# Designing a minibinder against a CRM domain-containing protein

The target is a CRM domain-containing protein from Betaproteobacteria.

Target sequence: MTRVLSPALRRDLKARAHGLEPVAWIGDSGLSDALIAEVERALAAHELIKVRAASLGREARETAMAEICERCAAQPVQRIGKVLVIYRKKPEPKKAGPR

Starting binder sequence: MSAAARRRRRREEEGEEELSDTAEEFDDALERGELRSPSILRRLMRRLRRAAEMAGLDYEYYKYELYRRLAAA

The two are predicted to dock like this:
């Protein structure tokens, strides 16, 4: 299910996240199915993304982080105030042998 | 692990927590229009710098991120 990032990988992801712009916004309604679908698409495309949760209170943001990661099979990397940084490695094709 | 290495790790963890707390206060102040005050902004950015240094993180990247939020508001 949800994998735990090693400390070394987590540190690398924090460095890689600098300069990224948020790709999704959590509204006052919280985690809608539409939002989850957007996060899924972003993770599939980029693996490492930022989600802005400015409309949520602190406890709700922590709950939202955990729920997004659970529903999207992603791992938390860092919180930068009201911005959540999450990661999901894309599935790599398994080679069956020479084509 | 040496006692010095354990103290360094704890300090870095405290710094990262303080950095996140400072960024949250920045976002709260932004939402309330308080960052129009130069003194509030300067205080928060000084705290951010100290927190980033304590955590071993690059202050300039976190400063840039928060300033982008300010510019977009």
């Amino acid at each position: 299910m949800t994998r735990v990032l090693s400390p070394a990988l987590r540190r690398d992801l924090k460095a890689r996240a600098h300069g990224l712009e948020p790709v999704a916004w959590i509204g006052d309604s919280g985690l809608s199915d539409a939002l989850i679908a957007e996060v899924e698409r972003a993770l599939a495309a980029h693996e490492l993304i930022k989600v802005r949760a400015a409309s949520l209170g602190r406890e709700a943001r922590e709950t939202a982080m955990a729920e997004i990661c659970e529903r999207c099979a992603a791992q938390p990397v860092q919180r930068i105030g009201k911005v959540l940084v999450i990661y999901r490695k894309k599935p790599e094709p398994k080679k069956a042998g020479p084509r | 692990m040496s006692a010095a290495a354990r103290r360094r790790r704890r300090r870095e963890e405290e710094g990262e927590e303080e950095l996140s707390d400072t960024a949250e206060e920045f976002d709260d102040a932004l939402e309330r229009g308080e960052l129009r005050s130069p003194s509030i902004l300067r205080r928060l950015m000084r705290r951010l710098r100290r927190a980033a240094e304590m955590a071993g993180l690059d202050y300039e990247y976190y400063k840039y991120e928060l300033y982008r939020r300010l510019a977009a508001a």

Nothing here comes from an assay: all structures and effects on binding are computed predictions.

## 1. p.Tyr61Leu

The edit p.Tyr61Leu, in helix 3 of the binder, scores above the starting design. Tyrosine rests against target His18, whereas leucine lies against both His18 and Ala15. Nearby, binder Glu65 gains a hydrogen bond to His18, and binder Arg68 bonds to that histidine's backbone and touches target Gly19. The smaller hydrophobic side chain probably lets helix 3 settle more snugly against the target helix. This mutant becomes the parent, the design on which further edits are made.

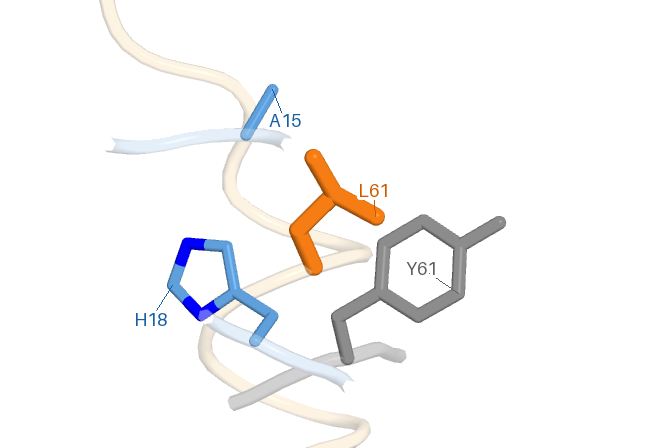
The p.Tyr61Leu edit beside target Ala15 and His18, with the old side chain gray, the new one orange and target residues blue. Throughout, dashed lines are the polar contacts of just the one model drawn; the text counts only contacts that most of the models share.

## 2. p.Ser20Pro

In helix 1, p.Ser20Pro is predicted to be severely damaging. Serine hydrogen-bonds to the backbone and side chain of target Arg79, while the mutant cannot be placed reliably on the target. Proline donates no hydrogen bonds and tends to distort helices, either of which could be responsible. The parent is retained.

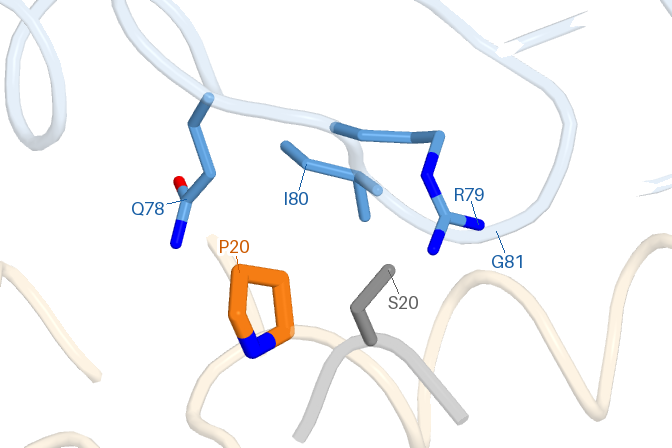
The p.Ser20Pro mutant laid onto the parent's pose, near target Gln78, Arg79, Ile80 and Gly81.

## 3. p.Glu24Gly and p.Glu65Ala

Together, p.Glu24Gly and p.Glu65Ala score far below the parent and are dropped. Glu24, in helix 1, forms salt bridges with target Arg61 and Arg79 and leans on Arg58. Glu65, in helix 3, pairs with target Lys50 and contacts His18 and Ile80. Without them, no dependable binding arrangement emerges. Lost charge pairing is a likely cause, although the effects of the two edits cannot be separated.

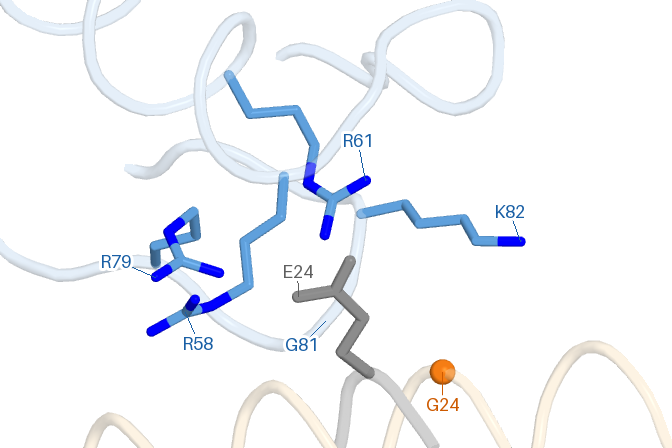
The p.Glu24Gly site with target Arg58, Arg61, Arg79, Gly81 and Lys82.

## 4. p.Glu17Leu and p.Tyr62Glu

The combination of p.Glu17Leu and p.Tyr62Glu is computed to be highly unfavorable. Position 17, in helix 1, goes from having no steady partner to grazing target Arg79. In helix 3, Tyr62 lies against target His18, Gln78 and Ile80 and hydrogen-bonds to Gln78; glutamate offers only a hydrogen bond to His18. The binder shifts, and its Ala23 leaves Ile80. The ring may help seat the binder, though it is not the only thing changed. Neither edit is kept.

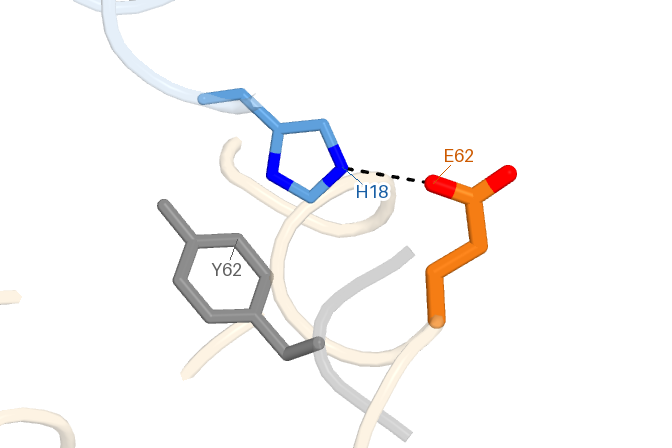
The p.Tyr62Glu edit near target His18, with the parent laid onto the new pose.

## 5. p.Arg69Tyr

The helix 3 edit p.Arg69Tyr is expected to hurt greatly, so the parent stands. Arginine hydrogen-bonds to the backbone of target Ile80 and lies against Val83. With tyrosine, the binder's placement becomes uncertain. A rigid ring may be unable to follow the path that the flexible arginine takes to this strand.

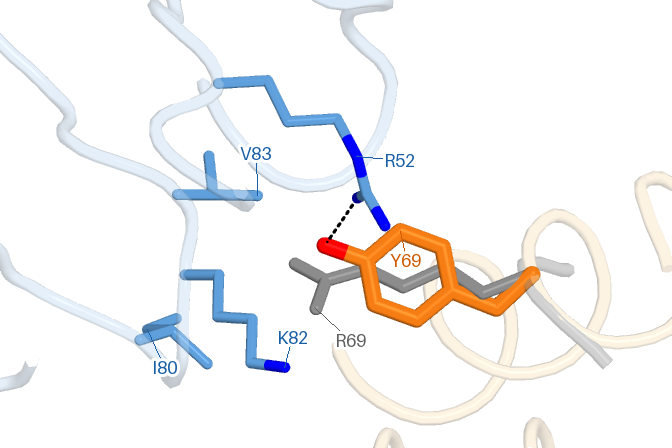
The p.Arg69Tyr site with target Arg52, Ile80, Lys82 and Val83.

## 6. p.Ala23Val and p.Leu57Glu

Jointly, p.Ala23Val and p.Leu57Glu are predicted to stabilize the complex. In helix 1, valine keeps alanine's contact with target Ile80 and extends it to Gly81. At binder loop position 57, leucine only brushes target Lys14 and Gln78, whereas glutamate forms a salt bridge with Lys14. Binder Ser20 also gains hydrogen bonds to Gly81, while binder Glu24 loses target Arg58 and Arg79, and binder Asp27 loses its bond to the target Lys82 backbone. Fuller packing and the new charge pair may both contribute. This mutant becomes the parent.

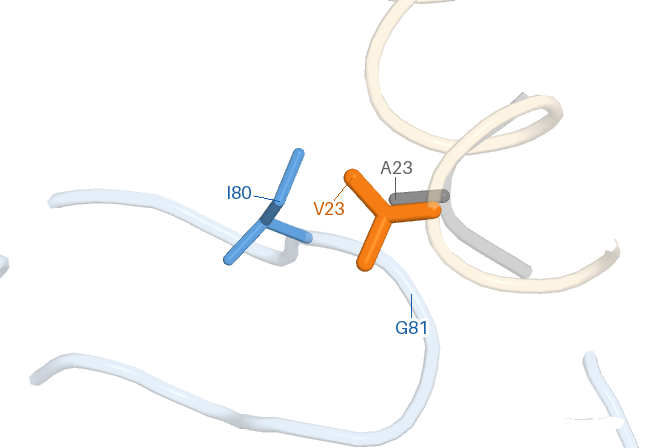
The p.Ala23Val edit beside target Ile80 and Gly81.

## 7. p.Glu24Tyr and p.Glu65Arg

A mutant carrying p.Glu24Tyr and p.Glu65Arg scores far below the parent and is discarded. The parent's glutamates pair with target Arg61 and Lys50, respectively, and the mutant has no trustworthy pose. As in mutant 3, both acids disappear at once, which suggests that at least one is important. An arginine facing Lys50 could add repulsion.

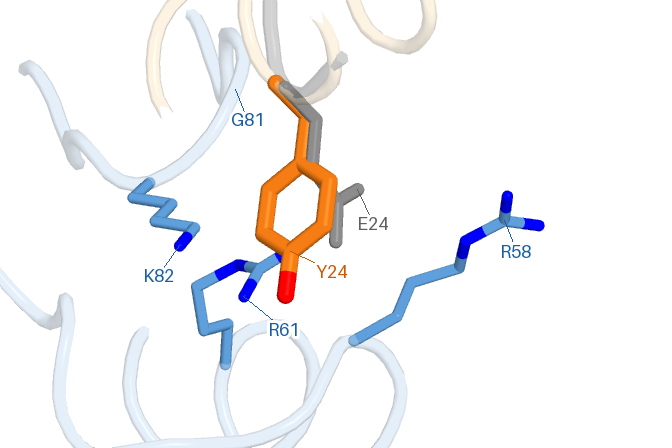
The p.Glu24Tyr edit, with the mutant laid onto the parent's pose, near target Arg58, Arg61, Gly81 and Lys82.

## 8. p.Ser20Asn

The edit p.Ser20Asn is computed to be unfavorable. Binder Ser20 hydrogen-bonds to the backbone of target Arg79 and Gly81, but asparagine merely skims Arg79. Binder Glu16 also loses its salt bridge to target Arg10. In this setting, the larger amide seems to fit the target backbone less well than the hydroxyl does. The parent is unchanged.

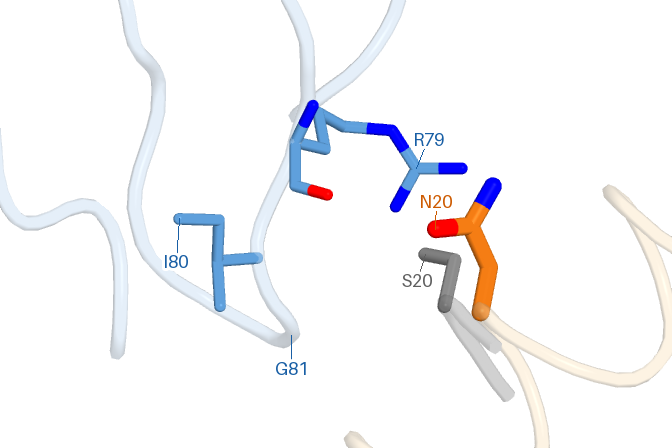
The p.Ser20Asn site with target Arg79, Ile80 and Gly81.

## 9. p.Ser20Asn and p.Asp27Glu

With p.Ser20Asn and p.Asp27Glu, both in helix 1, the mutant scores above the parent. Asp27 hardly reaches target Arg52 and Lys82. Glutamate, one methylene longer, forms a salt bridge with Arg52, lies along Gly81 and Lys82, and hydrogen-bonds to the Lys82 backbone. Binder Asn20 here bonds to the Gly81 backbone.

Only p.Asp27Glu distinguishes this mutant from mutant 8, so it accounts for the difference between them, probably through its longer reach. That does not show asparagine to be preferable to serine. Both edits pass into the new parent.

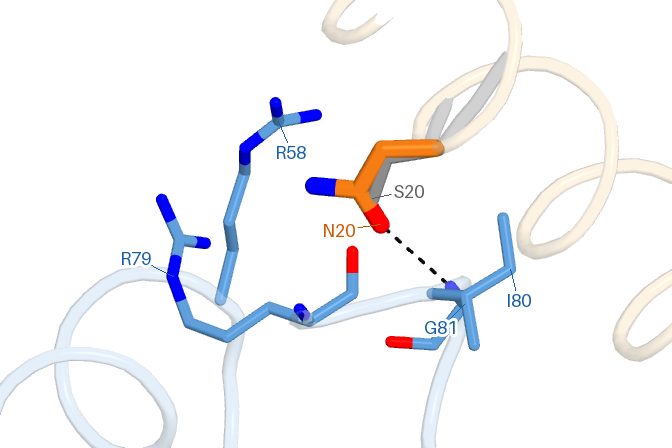
The p.Ser20Asn edit among target Arg58, Arg79, Ile80 and Gly81.

## 10. p.Glu16Asn and p.Leu61Met

The edits p.Glu16Asn and p.Leu61Met are predicted to destabilize the complex greatly and are not kept. Glu16, in helix 1, forms salt bridges with target Arg10 and Lys14, while the shorter, neutral asparagine finds no lasting partner. Methionine preserves leucine's contacts with target Ala15 and His18. The lost salt bridges are the more visible explanation, but a cost from methionine cannot be excluded.

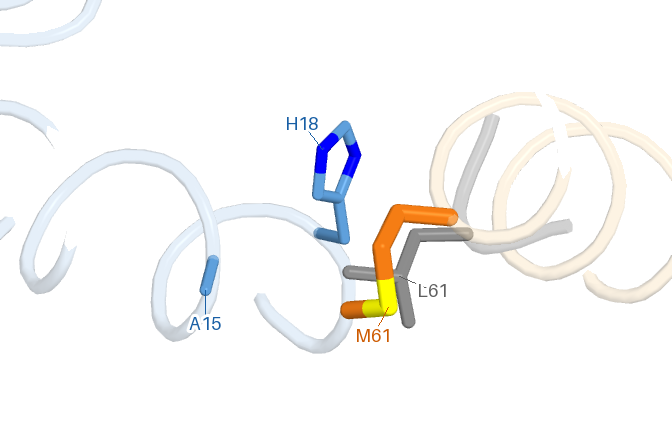
The p.Leu61Met edit beside target Ala15 and His18.

## 11. p.Asp28Asn and p.Leu61Lys

Combining p.Asp28Asn with p.Leu61Lys is expected to hurt badly. In helix 1, the salt bridge from Asp28 to target Lys82 gives way to a hydrogen bond. Binder Lys61 still touches target His18 but loses Ala15. Each edit makes the binder less negative against a basic surface, so either could contribute. The parent stays.

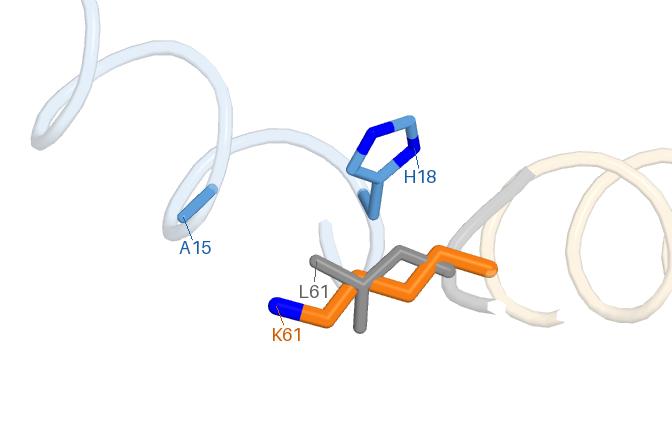
The p.Leu61Lys edit beside target Ala15 and His18.

## 12. p.Leu61Arg

On its own, p.Leu61Arg scores far below the parent. Leucine covers target Ala15 and His18, whereas the arginine mutant yields no reliable complex to inspect. Taken with the other variants at position 61, this suggests a preference for a moderately sized nonpolar side chain over a long cationic one. Leucine is retained.

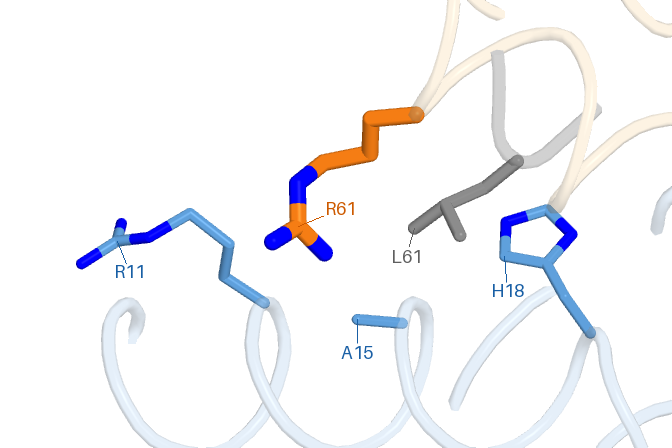
The p.Leu61Arg mutant laid onto the parent's pose, near target Arg11, Ala15 and His18.

## 13. p.Asn20Val and p.Arg69Phe

The pair p.Asn20Val and p.Arg69Phe is predicted to be very damaging and is set aside. Valine touches target Arg79 but gives up asparagine's hydrogen bond to the Gly81 backbone. In this parent, binder Arg69 sits near the like charges of target Lys50 and Arg52; phenylalanine removes that proximity but scarcely meets Arg52. Any relief of repulsion is apparently outweighed, perhaps by the lost hydrogen bond or by an ill-suited ring at position 69, as suspected in mutant 5.

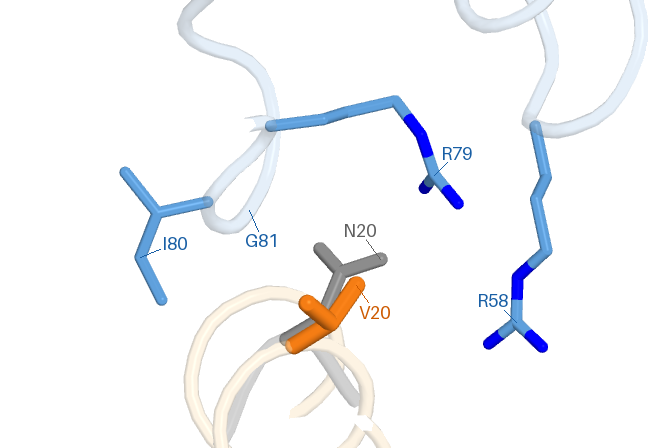
The p.Asn20Val site with target Arg58, Arg79, Ile80 and Gly81.

## 14. p.Glu24Gln

The single edit p.Glu24Gln is computed to be strongly unfavorable. Glutamine has nearly the shape of glutamate and still reaches target Arg61, but a hydrogen bond replaces the salt bridge and the contact with target Lys82 disappears. Unlike mutants 3 and 7, this one isolates position 24, and it suggests that the negative charge itself matters. Glu24 stays.

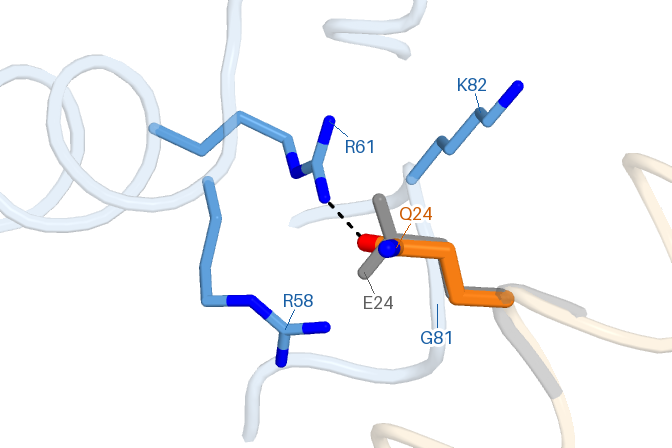
The p.Glu24Gln edit among target Arg58, Arg61, Gly81 and Lys82.

## 15. p.Glu17Ile and p.Arg68Lys

The mutant with p.Glu17Ile and p.Arg68Lys scores below the parent and is not adopted. Position 17 loses only a glancing contact with target Arg58. In helix 3, lysine maintains arginine's salt bridge to target Glu21 but not its hydrogen bond to the His18 backbone, and binder Leu61 slips off target Ala15. Arginine's branched guanidinium group may serve both partners more readily, though the edit at position 17 could share the cost.

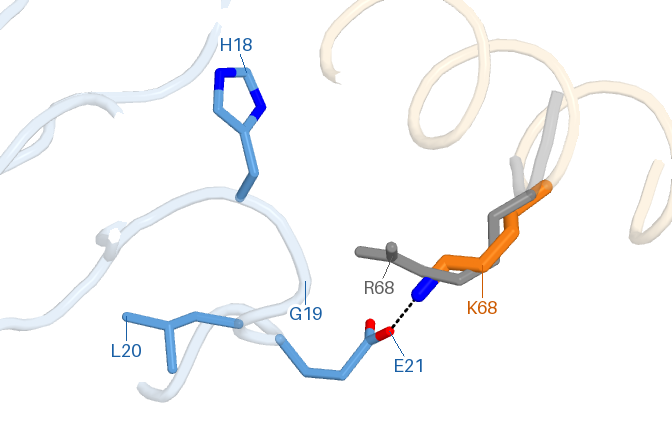
The p.Arg68Lys site with target His18, Gly19, Leu20 and Glu21.

## 16. p.Tyr62Met

A large destabilization of the complex is predicted for p.Tyr62Met. Methionine still contacts target His18 and Ile80 but lacks tyrosine's hydrogen bond to Gln78. Binder Leu61 also loses target Ala15, and binder Arg68 its bond to the His18 backbone. Read alongside mutant 4, this suggests that neither a polar group nor hydrophobic bulk alone replaces a ring bearing a hydroxyl. The parent keeps Tyr62.

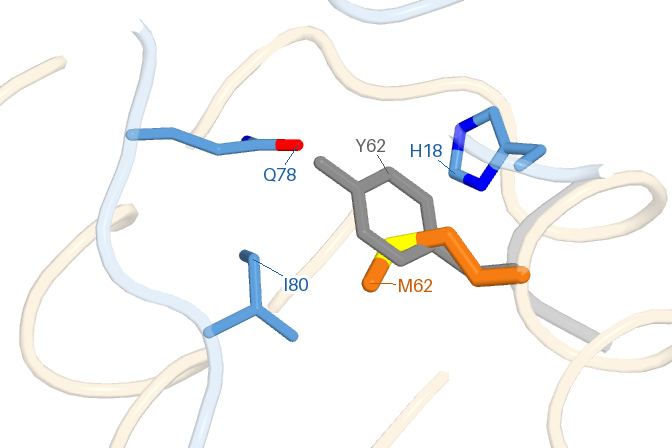
The p.Tyr62Met edit beside target His18, Gln78 and Ile80.

## 17. p.Glu17Phe and p.Glu57Lys

Together, p.Glu17Phe and p.Glu57Lys are expected to hurt severely. Either residue at position 17 only grazes target Arg58. At position 57, the salt bridge with target Lys14 turns into a close approach of positive charges. Binder Glu16 also loses target Arg10, and binder Tyr62 loses target Ile80. Charge reversal is a plausible cause, although it is not tested alone. Both edits are dropped.

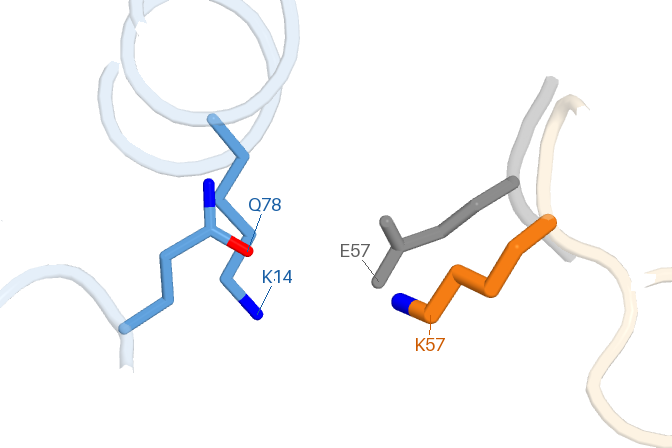
The p.Glu57Lys site with target Lys14 and Gln78.

## 18. p.Val23Ile

The edit p.Val23Ile scores far below the parent, which keeps valine. Both side chains sit against target Ile80 and Gly81. Elsewhere, binder Glu24 moves its packing from target Lys82 to Gly81, and binder Glu57 no longer lies against target Lys14. The extra carbon may crowd a close fit, but these modest contact changes do not explain so large an effect.

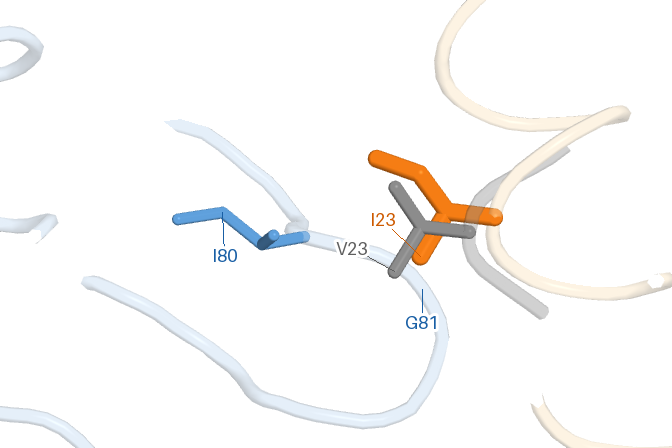
The p.Val23Ile edit beside target Ile80 and Gly81.

## 19. p.Glu27Gln and p.Glu57Gln

The edits p.Glu27Gln and p.Glu57Gln are computed to be highly unfavorable and are not carried forward. Binder Gln27 loses the salt bridge to target Arg52 and the bond to the Lys82 backbone, only brushing Gly81, Lys82 and Val83. Binder Gln57 leaves target Lys14 for a hydrogen bond to Gln78. New salt bridges, from binder Glu17 and Glu31 to target Arg79 and Arg52 respectively, do not make up the difference. The placement of the acids therefore seems to matter, though the share of each edit is unknown.

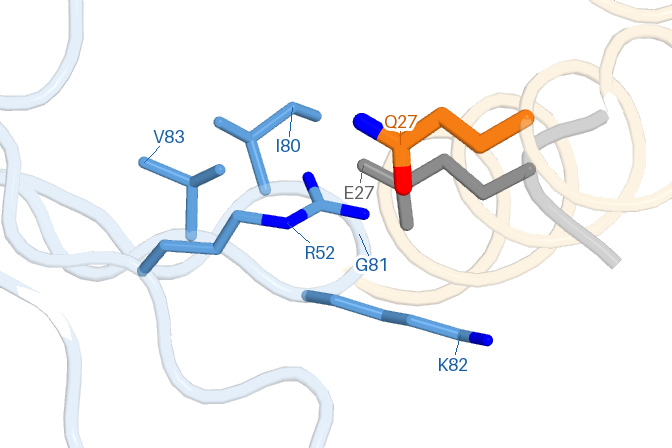
The p.Glu27Gln site with target Arg52, Ile80, Gly81, Lys82 and Val83.

## The resulting design and the target's preferences

The best design overall is mutant 9, which carries p.Ser20Asn, p.Ala23Val, p.Asp27Glu, p.Leu57Glu and p.Tyr61Leu. It scores far above the starting design, and its interface is predicted with confidence.

Final sequence: MSAAARRRRRREEEGEEELNDTVEEFEDALERGELRSPSILRRLMRRLRRAAEMAGEDYELYKYELYRRLAAA

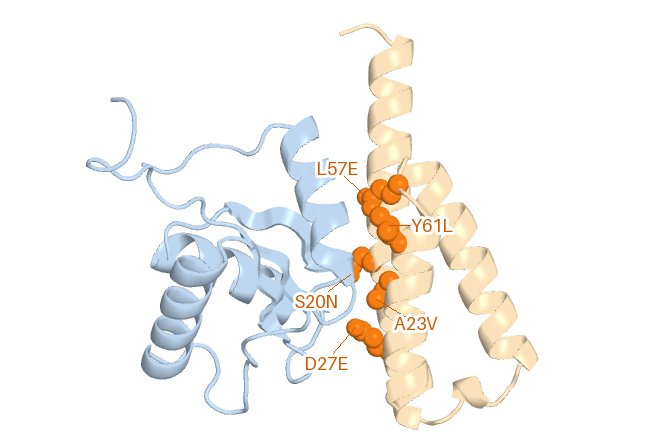
The whole final complex, with the target pale blue, the binder pale orange and the side chains that differ from the start as orange spheres.

The predictions favor a binder whose acids are placed to reach the target's basic side chains. The clearest cases are binder Glu24, which pairs with target Arg61, and binder Glu27, which is long enough to engage target Arg52 and the Lys82 backbone. Combined edits also support binder Glu16 and Glu57 near target Lys14, binder Asp28 at target Lys82, and binder Glu65 at target Lys50. Binder Asp21 and Glu31 form further salt bridges but are never varied.

Among these charges, the predictions favor closely fitted side chains: valine at binder position 23 against target Ile80 and Gly81, leucine at 61 against target Ala15 and His18, and tyrosine at 62, which combines packing with a hydrogen bond to target Gln78. Position 20 appears to need a small polar residue that can bond to the target backbone, and arginine at 68 may be useful for a similar bond alongside its salt bridge to target Glu21.

Single edits argue against proline at 20, isoleucine at 23, glutamine at 24, arginine at 61, methionine at 62 and tyrosine at 69, and against asparagine at 20 while position 27 remains aspartate. More broadly, the predictions discourage neutralizing or reversing the binder's salt-bridging acids, even when the replacement has almost the same shape.